The target was an HPr family phosphocarrier protein from an uncultured Oscillibacter species.

Target sequence: MKTLQTRTVTVTIAEHQLNQIAALFIQKANSFKSQLTVSQGDNSVNAKSLLGFLSLEPPQGSQVTLTADGPDEEEALQALAGMLG

Starting binder sequence: SRAERLARRAAEYVRAVLRLEELFEDAEFRALSEEEQEERAEGAILAFIRAFDAFAREARESGRAGDPTFREEFKRQQVRVTREAARERRRRQ

Here is the predicted structure of the unmutated complex.
């Protein structure tokens, strides 16, 4: 019932590198127990879904919001935000 | 044809994505150490990257007016390949 933990990240990864990073991002996200979401504007996808993440297609320089809810939420946000920005 | 090549490349890419998802969700894989995970996933990640490069290259060559875009063909093949995978799973059971 408490405030959801979120982290906003400016995507610094070039478009051609995003695919390589996406696979590693999803692998890392799946190591956490928390529910994890990546959002951009009105679009939200499960951060543990590679297809979902790729369908979001965040442009370089845009902002995405990571949301975590679970026992390891702070660790998940720290690790995953660092991979995008 | 150009359209057939684009569809084929998109399907290969979607399959590579689904294979990685299956691997990352696998309980035995998640129990491995980080180093073991990297070793185990290396081949599948490389195949995914190569499939992306081939699909992206074909989509750029098909970027004339009227040709399907990368995003359009990806979504079409996502539906088709997912349906095939579900049908295959039922057939094995």
């Amino acid at each position: 019932m408490k405030t959801l933990q979120t982290r906003t990240v400016t995507v610094t990864i070039a478009e051609h590198q995003l695919n390589q990073i996406a696979a590693l991002f999803i692998q890392k996200a799946n190591s956490f127990k928390s529910q994890l979401t990546v959002s951009q504007g009105d679009n939200s996808v499960n951060a543990k879904s590679l297809l979902g993440f790729l369908s979001l297609e965040p442009p370089q320089g845009s902002q995405v919001t990571l949301t975590a809810d679970g026992p390891d939420e702070e660790e998940a946000l720290q690790a995953l935000a660092g991979m995008l920005g | 044809s150009r359209a057939e090549r684009l569809a084929r490349r998109a399907a290969e890419y979607v399959r590579a994505v689904l294979r990685l998802e299956e691997l990352f969700e696998d309980a035995e894989f998640r129990a491995l150490s980080e180093e073991e995970q990297e070793e185990r996933a290396e081949g599948a990640i490389l195949a995914f990257i190569r499939a992306f490069d081939a699909f992206a290259r074909e989509a750029r060559e098909s970027g004339r007016a009227g040709d399907p875009t990368f995003r359009e063909e990806f979504k079409r093949q996502q539906v088709r390949v997912t349906r095939e995978a579900a049908r295959e799973r039922r057939r094995r059971q």

All structures and binding effects described here are computed estimates, which only experiments could confirm.

The first variant carried V17I, in helix 1 of the binder, and computed binding went up. Valine had rested against a hydrophobic patch formed by target L50, L51 and L54. Isoleucine kept those contacts, while binder Q78 gained a hydrogen bond to target S55. The extra carbon probably filled the space better while preserving valine's branching close to the backbone. This variant became the current lead.

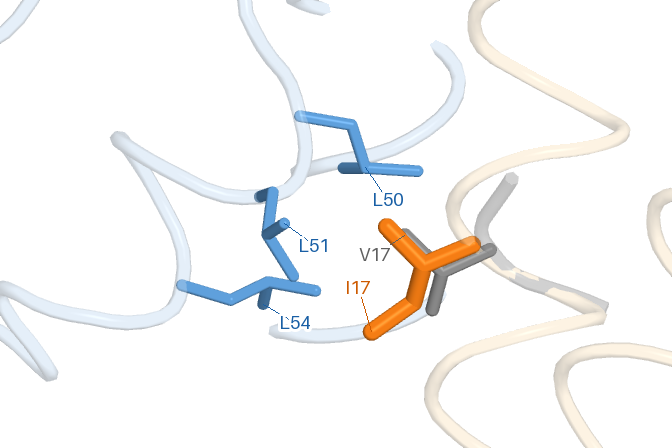
V17I beside target L50, L51 and L54, with the old side chain in gray, the new one in orange and target residues in blue. Only one of the repeated predictions is pictured each time, with dashes for its possible hydrogen bonds; a bond that most other predictions lack is treated as absent in the text.

With E21R, one turn along helix 1, the modelled interaction got much weaker. The glutamate had hydrogen-bonded to target S49 and to the backbone of L50 and L51, where a target helix begins. Exposed backbone NH groups at such sites suit a negatively charged acceptor. Arginine could not be placed reliably, but its positive charge and inability to accept those bonds offered a likely explanation.

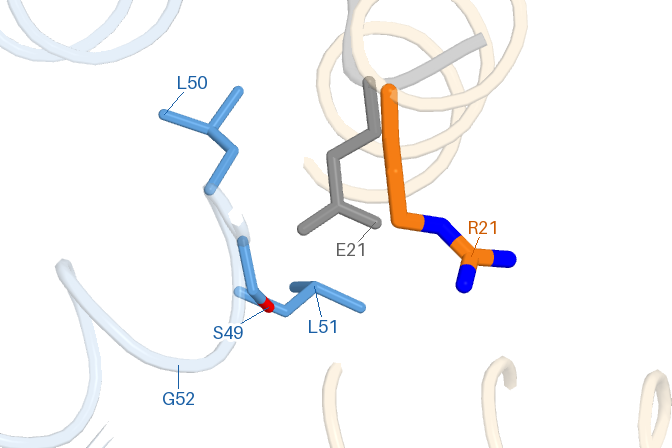
E21R with target S49, L50, L51 and G52.

Y13R/F52L, which changed helices 1 and 3 together, was expected to be a weaker binder than the current lead. Binder Y13 had grazed target N19 and L54, and binder F52 had lain against N19. The positions of both replacements were uncertain. Losing aromatic surface around target N19 may have mattered, although the effect could not be assigned to either substitution alone.

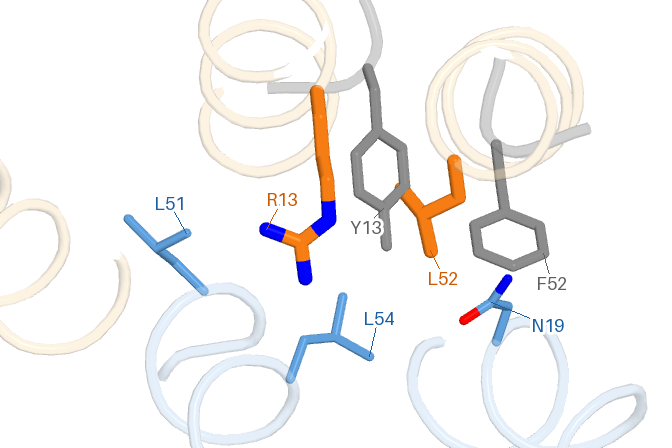
Y13R/F52L near target N19, L51 and L54.

Next came E21I, for which computed binding went down sharply. No dependable geometry emerged for the isoleucine, but a hydrocarbon side chain could not have reproduced glutamate's hydrogen bonds to target S49 and the adjoining backbone. Together with the arginine result, this suggested that the position needed an acceptor, even with target leucines so close.

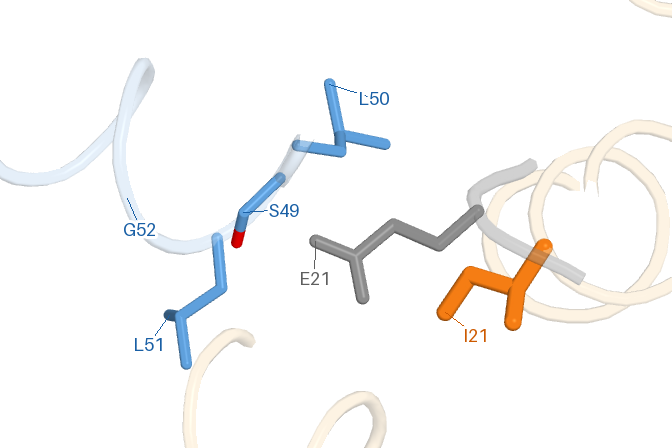
E21I alongside target S49, L50, L51 and G52.

I17L made the modelled interaction far weaker. Isoleucine had sat against target L50, L51 and L54, whereas the placement of leucine was unresolved. These side chains have the same size and similar hydrophobicity, so shape was the probable cause: leucine branches one carbon farther from the backbone.

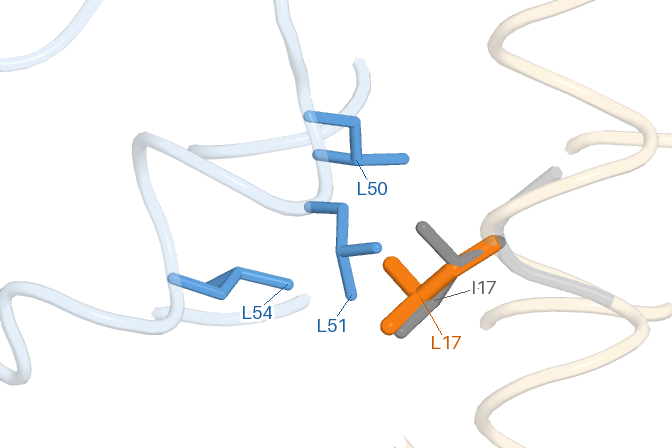
I17L with target L50, L51 and L54.

The I17M variant was expected to be a much weaker binder. The prediction gave no trustworthy arrangement for methionine at the target leucine patch that isoleucine had covered. A longer, flexible, unbranched chain was apparently a poor substitute for a compact one, despite being nonpolar.

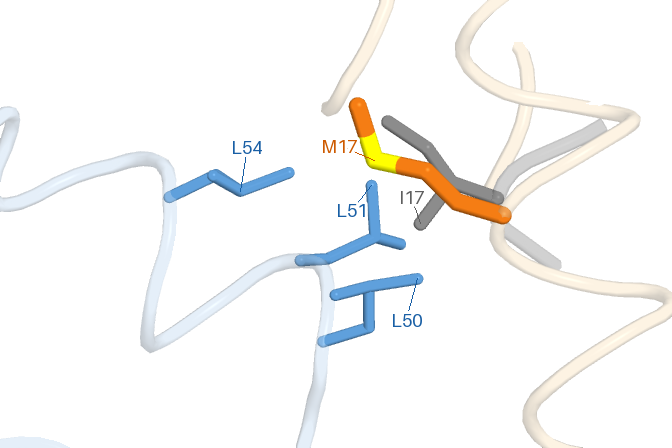
I17M near target L50, L51 and L54.

E21D shortened the acidic side chain in helix 1 by one carbon, and computed binding went up greatly. Aspartate kept the hydrogen bonds to the backbone of target L50 and L51 and stayed in contact with S49 and L50, although the hydrogen bond to S49 disappeared. The contacts alone did not explain the gain. Plausibly, the shorter chain presented its carboxylate to the start of the target helix with less strain or less loss of flexibility. V17I/E21D became the current lead.

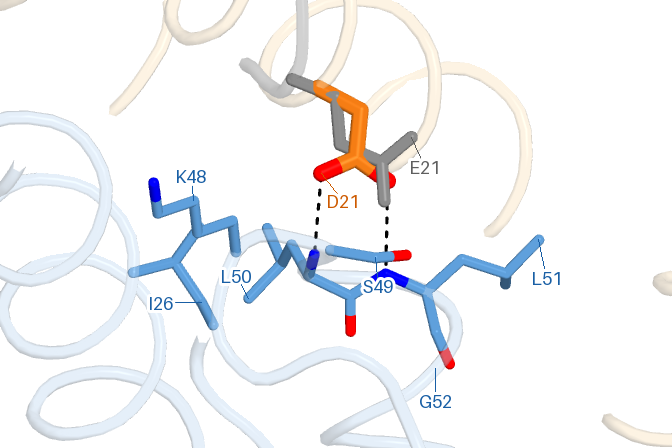
E21D among target I26, K48, S49, L50, L51 and G52.

After L18F, also in helix 1, the modelled interaction got weaker. Leucine had only brushed target L51, and phenylalanine made fuller contact with it. That added contact did not account for the outcome; perhaps the rigid ring was awkward to accommodate at the edge of the patch.

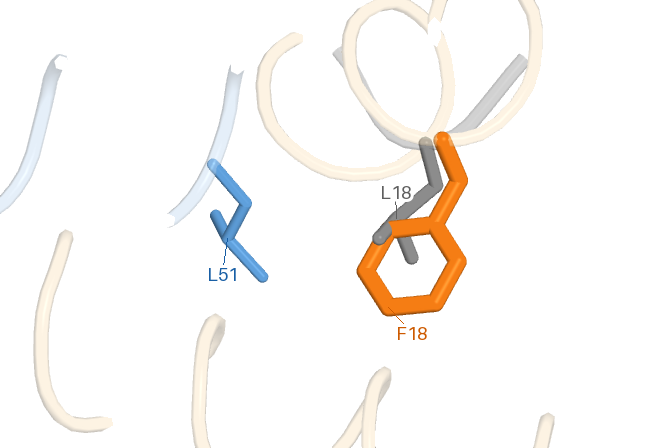
L18F beside target L51.

Computed binding went down with F48E, in helix 3. The phenylalanine had spanned target N19, A23, L50 and L54, but glutamate merely skimmed N19 and L54. Binder I49 also lost contact with target Q20, and a new hydrogen bond from binder R30 to target N30 did not compensate. A charged group was probably ill suited to the largely nonpolar surface that the ring had covered.

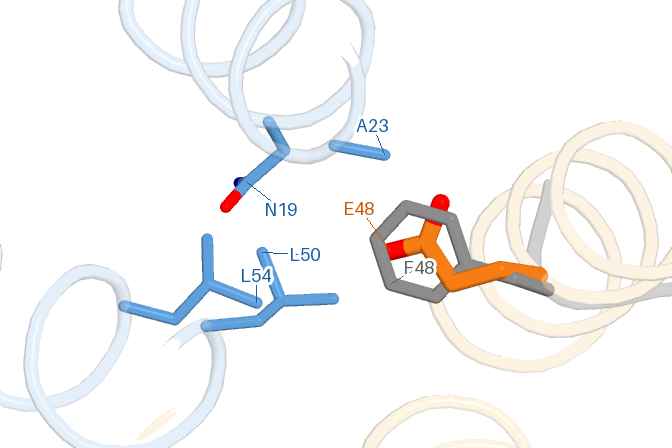
F48E with target N19, A23, L50 and L54.

F74A, in helix 4, was expected to give a weaker binder. In the current lead the ring lay against target L54, whereas alanine made no lasting contact. Hydrogen bonds from binder Q37 to target Q27 and from binder Q78 to target S55 were lost too. New interactions, including a hydrogen bond from binder D21 to target S49 and a salt bridge from binder R71 to target E15, apparently fell short of replacing them.

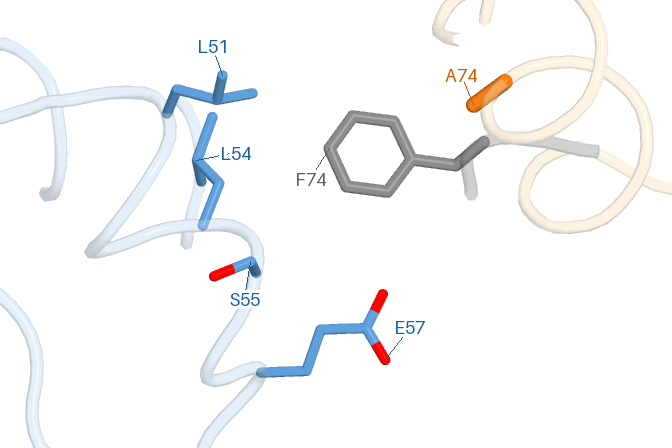
F74A near target L51, L54, S55 and E57.

With F74I at the same site, computed binding went down steeply. Isoleucine did not maintain the contact with target L54, and the binder shifted on the target. Binder Q37 and Q78 lost their hydrogen bonds, and the salt bridge from binder R71 to target E57 broke, though binder D21 bonded to target S49 and binder I45 met target A23. Both replacements at this position suggested that the reach of the ring helped to hold the binder's wider set of contacts.

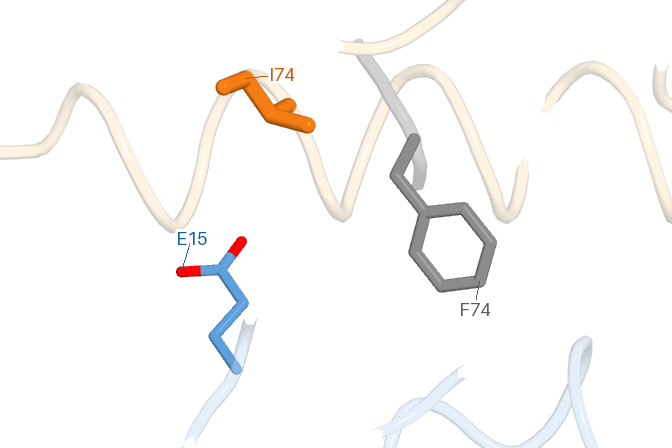
F74I with target E15, shown with the old binder laid onto the new pose.

The modelled interaction got weaker for L18E. The light contact between the helix 1 leucine and target L51 vanished, and the binder settled in a different position. Among the changes, binder T82 reached target L54 and S55, while binder Q37, R71 and Q78 lost interactions with target Q27, E57 and L51, respectively. Since both a ring and a charge had fared worse, a medium aliphatic side chain seemed to suit this peripheral site.

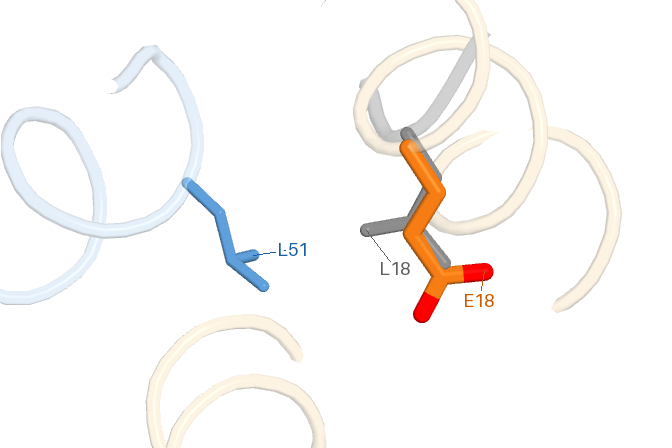
L18E next to target L51.

E25N, farther along helix 1, sent computed binding down. Glutamate had made only glancing contact with target N30, and asparagine did little more with N30 and K48. The hydrogen bond from binder Q37 to target Q27 was lost. That loss, or the removal of a negative charge near target K48, may have contributed, but the direct contacts explained little.

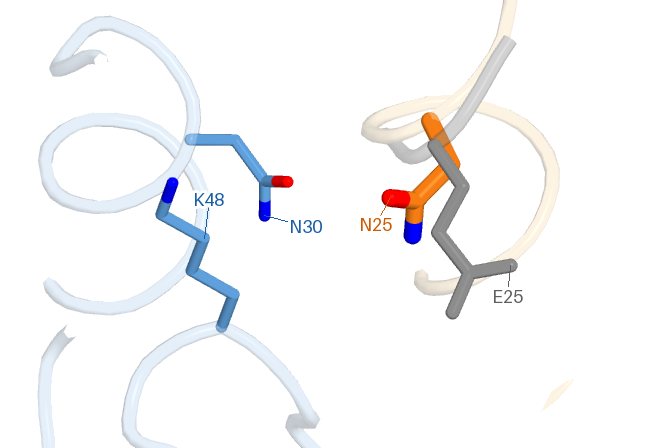
E25N with target N30 and K48.

The Y13V variant was expected to be a far weaker binder. In the current lead, this helix 1 tyrosine lay against target N19 and hydrogen-bonded to it; valine had no persistent contact. Binder D53 picked up a hydrogen bond to N19, and binder D21 and I45 also gained interactions, while binder Q37 lost its bond to target Q27. Tyrosine's combination of a broad ring and a polar tip appeared hard to replace, consistent with the earlier Y13R/F52L result.

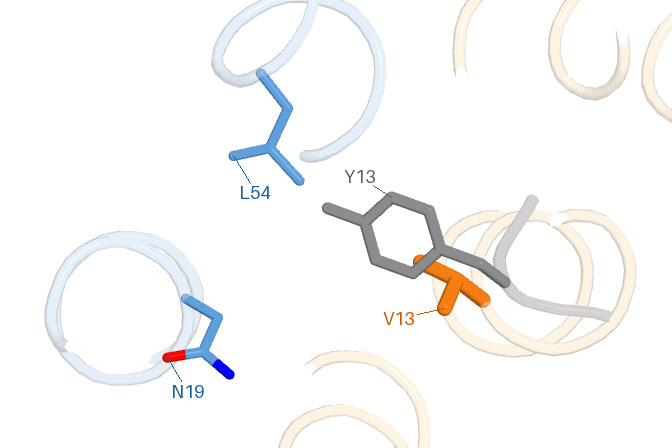
Y13V beside target N19 and L54.

E38M/Q78M placed methionines in helices 3 and 4, and computed binding stayed about the same. Binder position 38 exchanged a faint contact with target Q27 for packing against target L24. Binder M78 touched target L51 and S55 but lacked glutamine's hydrogen bond to S55. The substitutions may each have been neutral or may have offset one another, and neither was carried forward.

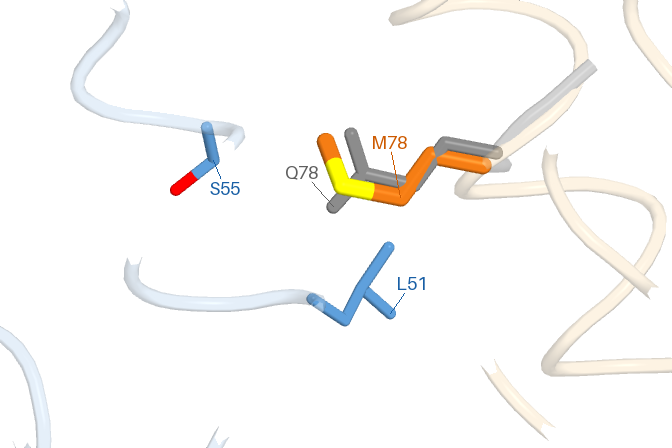
Q78M with target L51 and S55.

I17L was then tested in the presence of binder D21, and the modelled interaction got much weaker. As before, isoleucine's contacts with target L50, L51 and L54 gave way to an uncertain placement. Shortening the nearby acid had evidently not relaxed the shape preference at position 17.

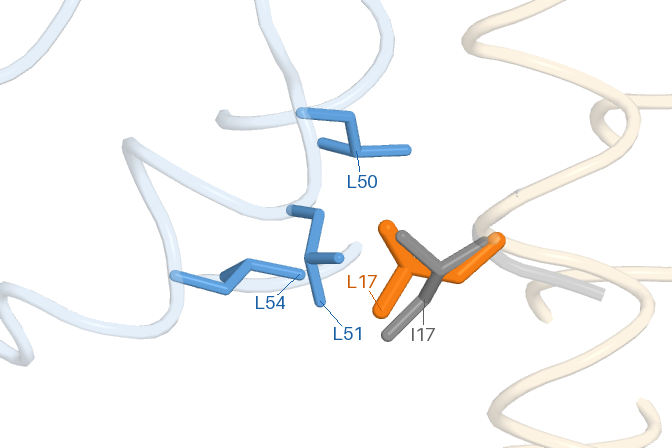
I17L alongside target L50, L51 and L54.

For I17Y, computed binding went down by a wide margin. Tyrosine could not be located with confidence against the target leucines that isoleucine had contacted, and its ring was probably too bulky for the space. Of the residues tried here, the predictions preferred valine and especially isoleucine, both branched at the beta carbon.

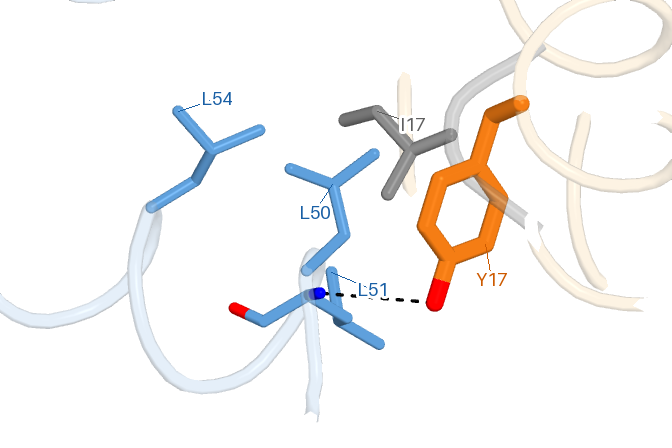
I17Y near target L50, L51 and L54.

I49L/S62N, with both substitutions in helix 3, was expected to be a stronger binder. Binder I49 had contacted target Q20, and leucine extended that contact to N19. Binder position 62 had no stable contact with the target as either serine or asparagine. The broader packing of L49 was therefore the likelier explanation, although no variant separated the two substitutions. Both were carried into the current lead.

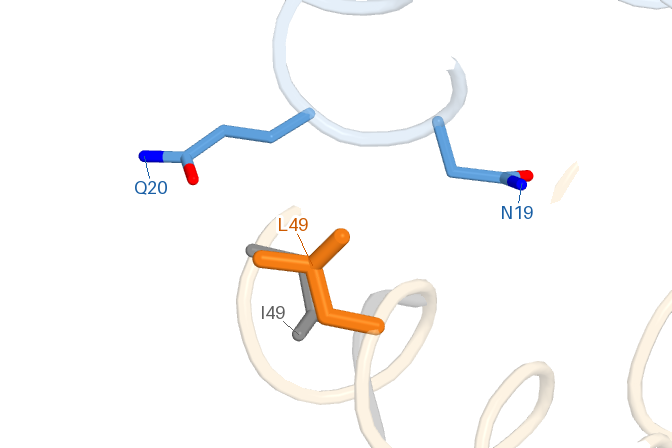
I49L beside target N19 and Q20.

With L49V, the modelled interaction got weaker. Leucine had lain against target N19 and Q20, and the shorter valine held neither contact. Reach seemed to matter at this position, where a nonpolar chain could rest along the target's amide side chains, so leucine was retained.

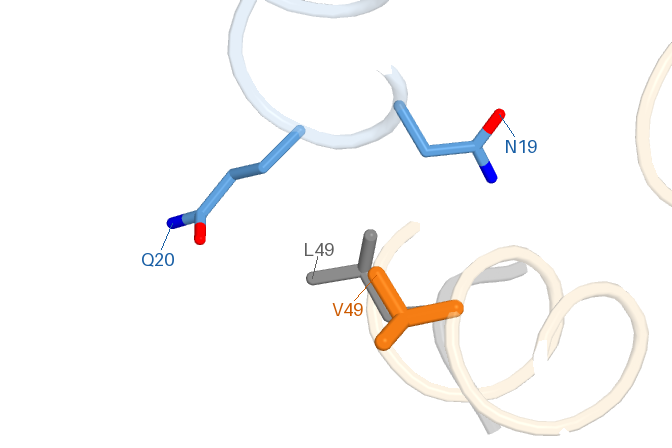
L49V with target N19 and Q20.

The best design overall was V17I/E21D/I49L/S62N. Its interface was predicted with confidence, and it was expected to be a much stronger binder than the starting design.

Final binder sequence: SRAERLARRAAEYVRAILRLDELFEDAEFRALSEEEQEERAEGAILAFLRAFDAFAREARENGRAGDPTFREEFKRQQVRVTREAARERRRRQ

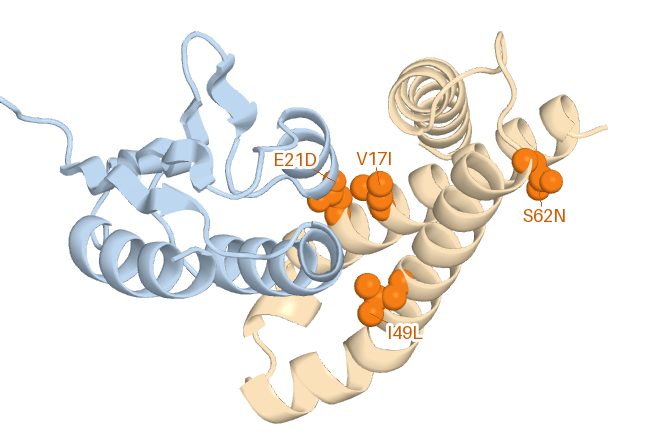
The final complex, with the target in pale blue, the binder in pale orange and the side chains that differ from the start as orange spheres.

Taken together, the predictions favored a binder that fitted closely against target L50, L51 and L54 and offered an acceptor to the backbone of L50 and L51. That meant a beta-branched isoleucine at binder position 17 and a short, acidic aspartate at 21. Around this center they favored aromatic residues on the binder: Y13 at target N19, F48 between N19 and the leucine patch, and F74 on the patch itself. Binder L49, introduced together with N62, supplied reach toward target N19 and Q20. The best model also retained binder F24 and F52 against the target, along with polar links from binder E34, Q37, R71 and Q78 to target K28, Q27, E57 and S55, respectively, though none of these binder positions was changed alone.

On the binder, the predictions disfavored leucine, methionine or tyrosine at 17, a positive or nonpolar residue at 21, removal of the rings at 13, 48 and 74, and shortening to valine at 49. Even the peripheral L18 and E25 fared better than the replacements tried. In these models, the gains came with conservative changes in side-chain length and branching that preserved the chemistry of each contact.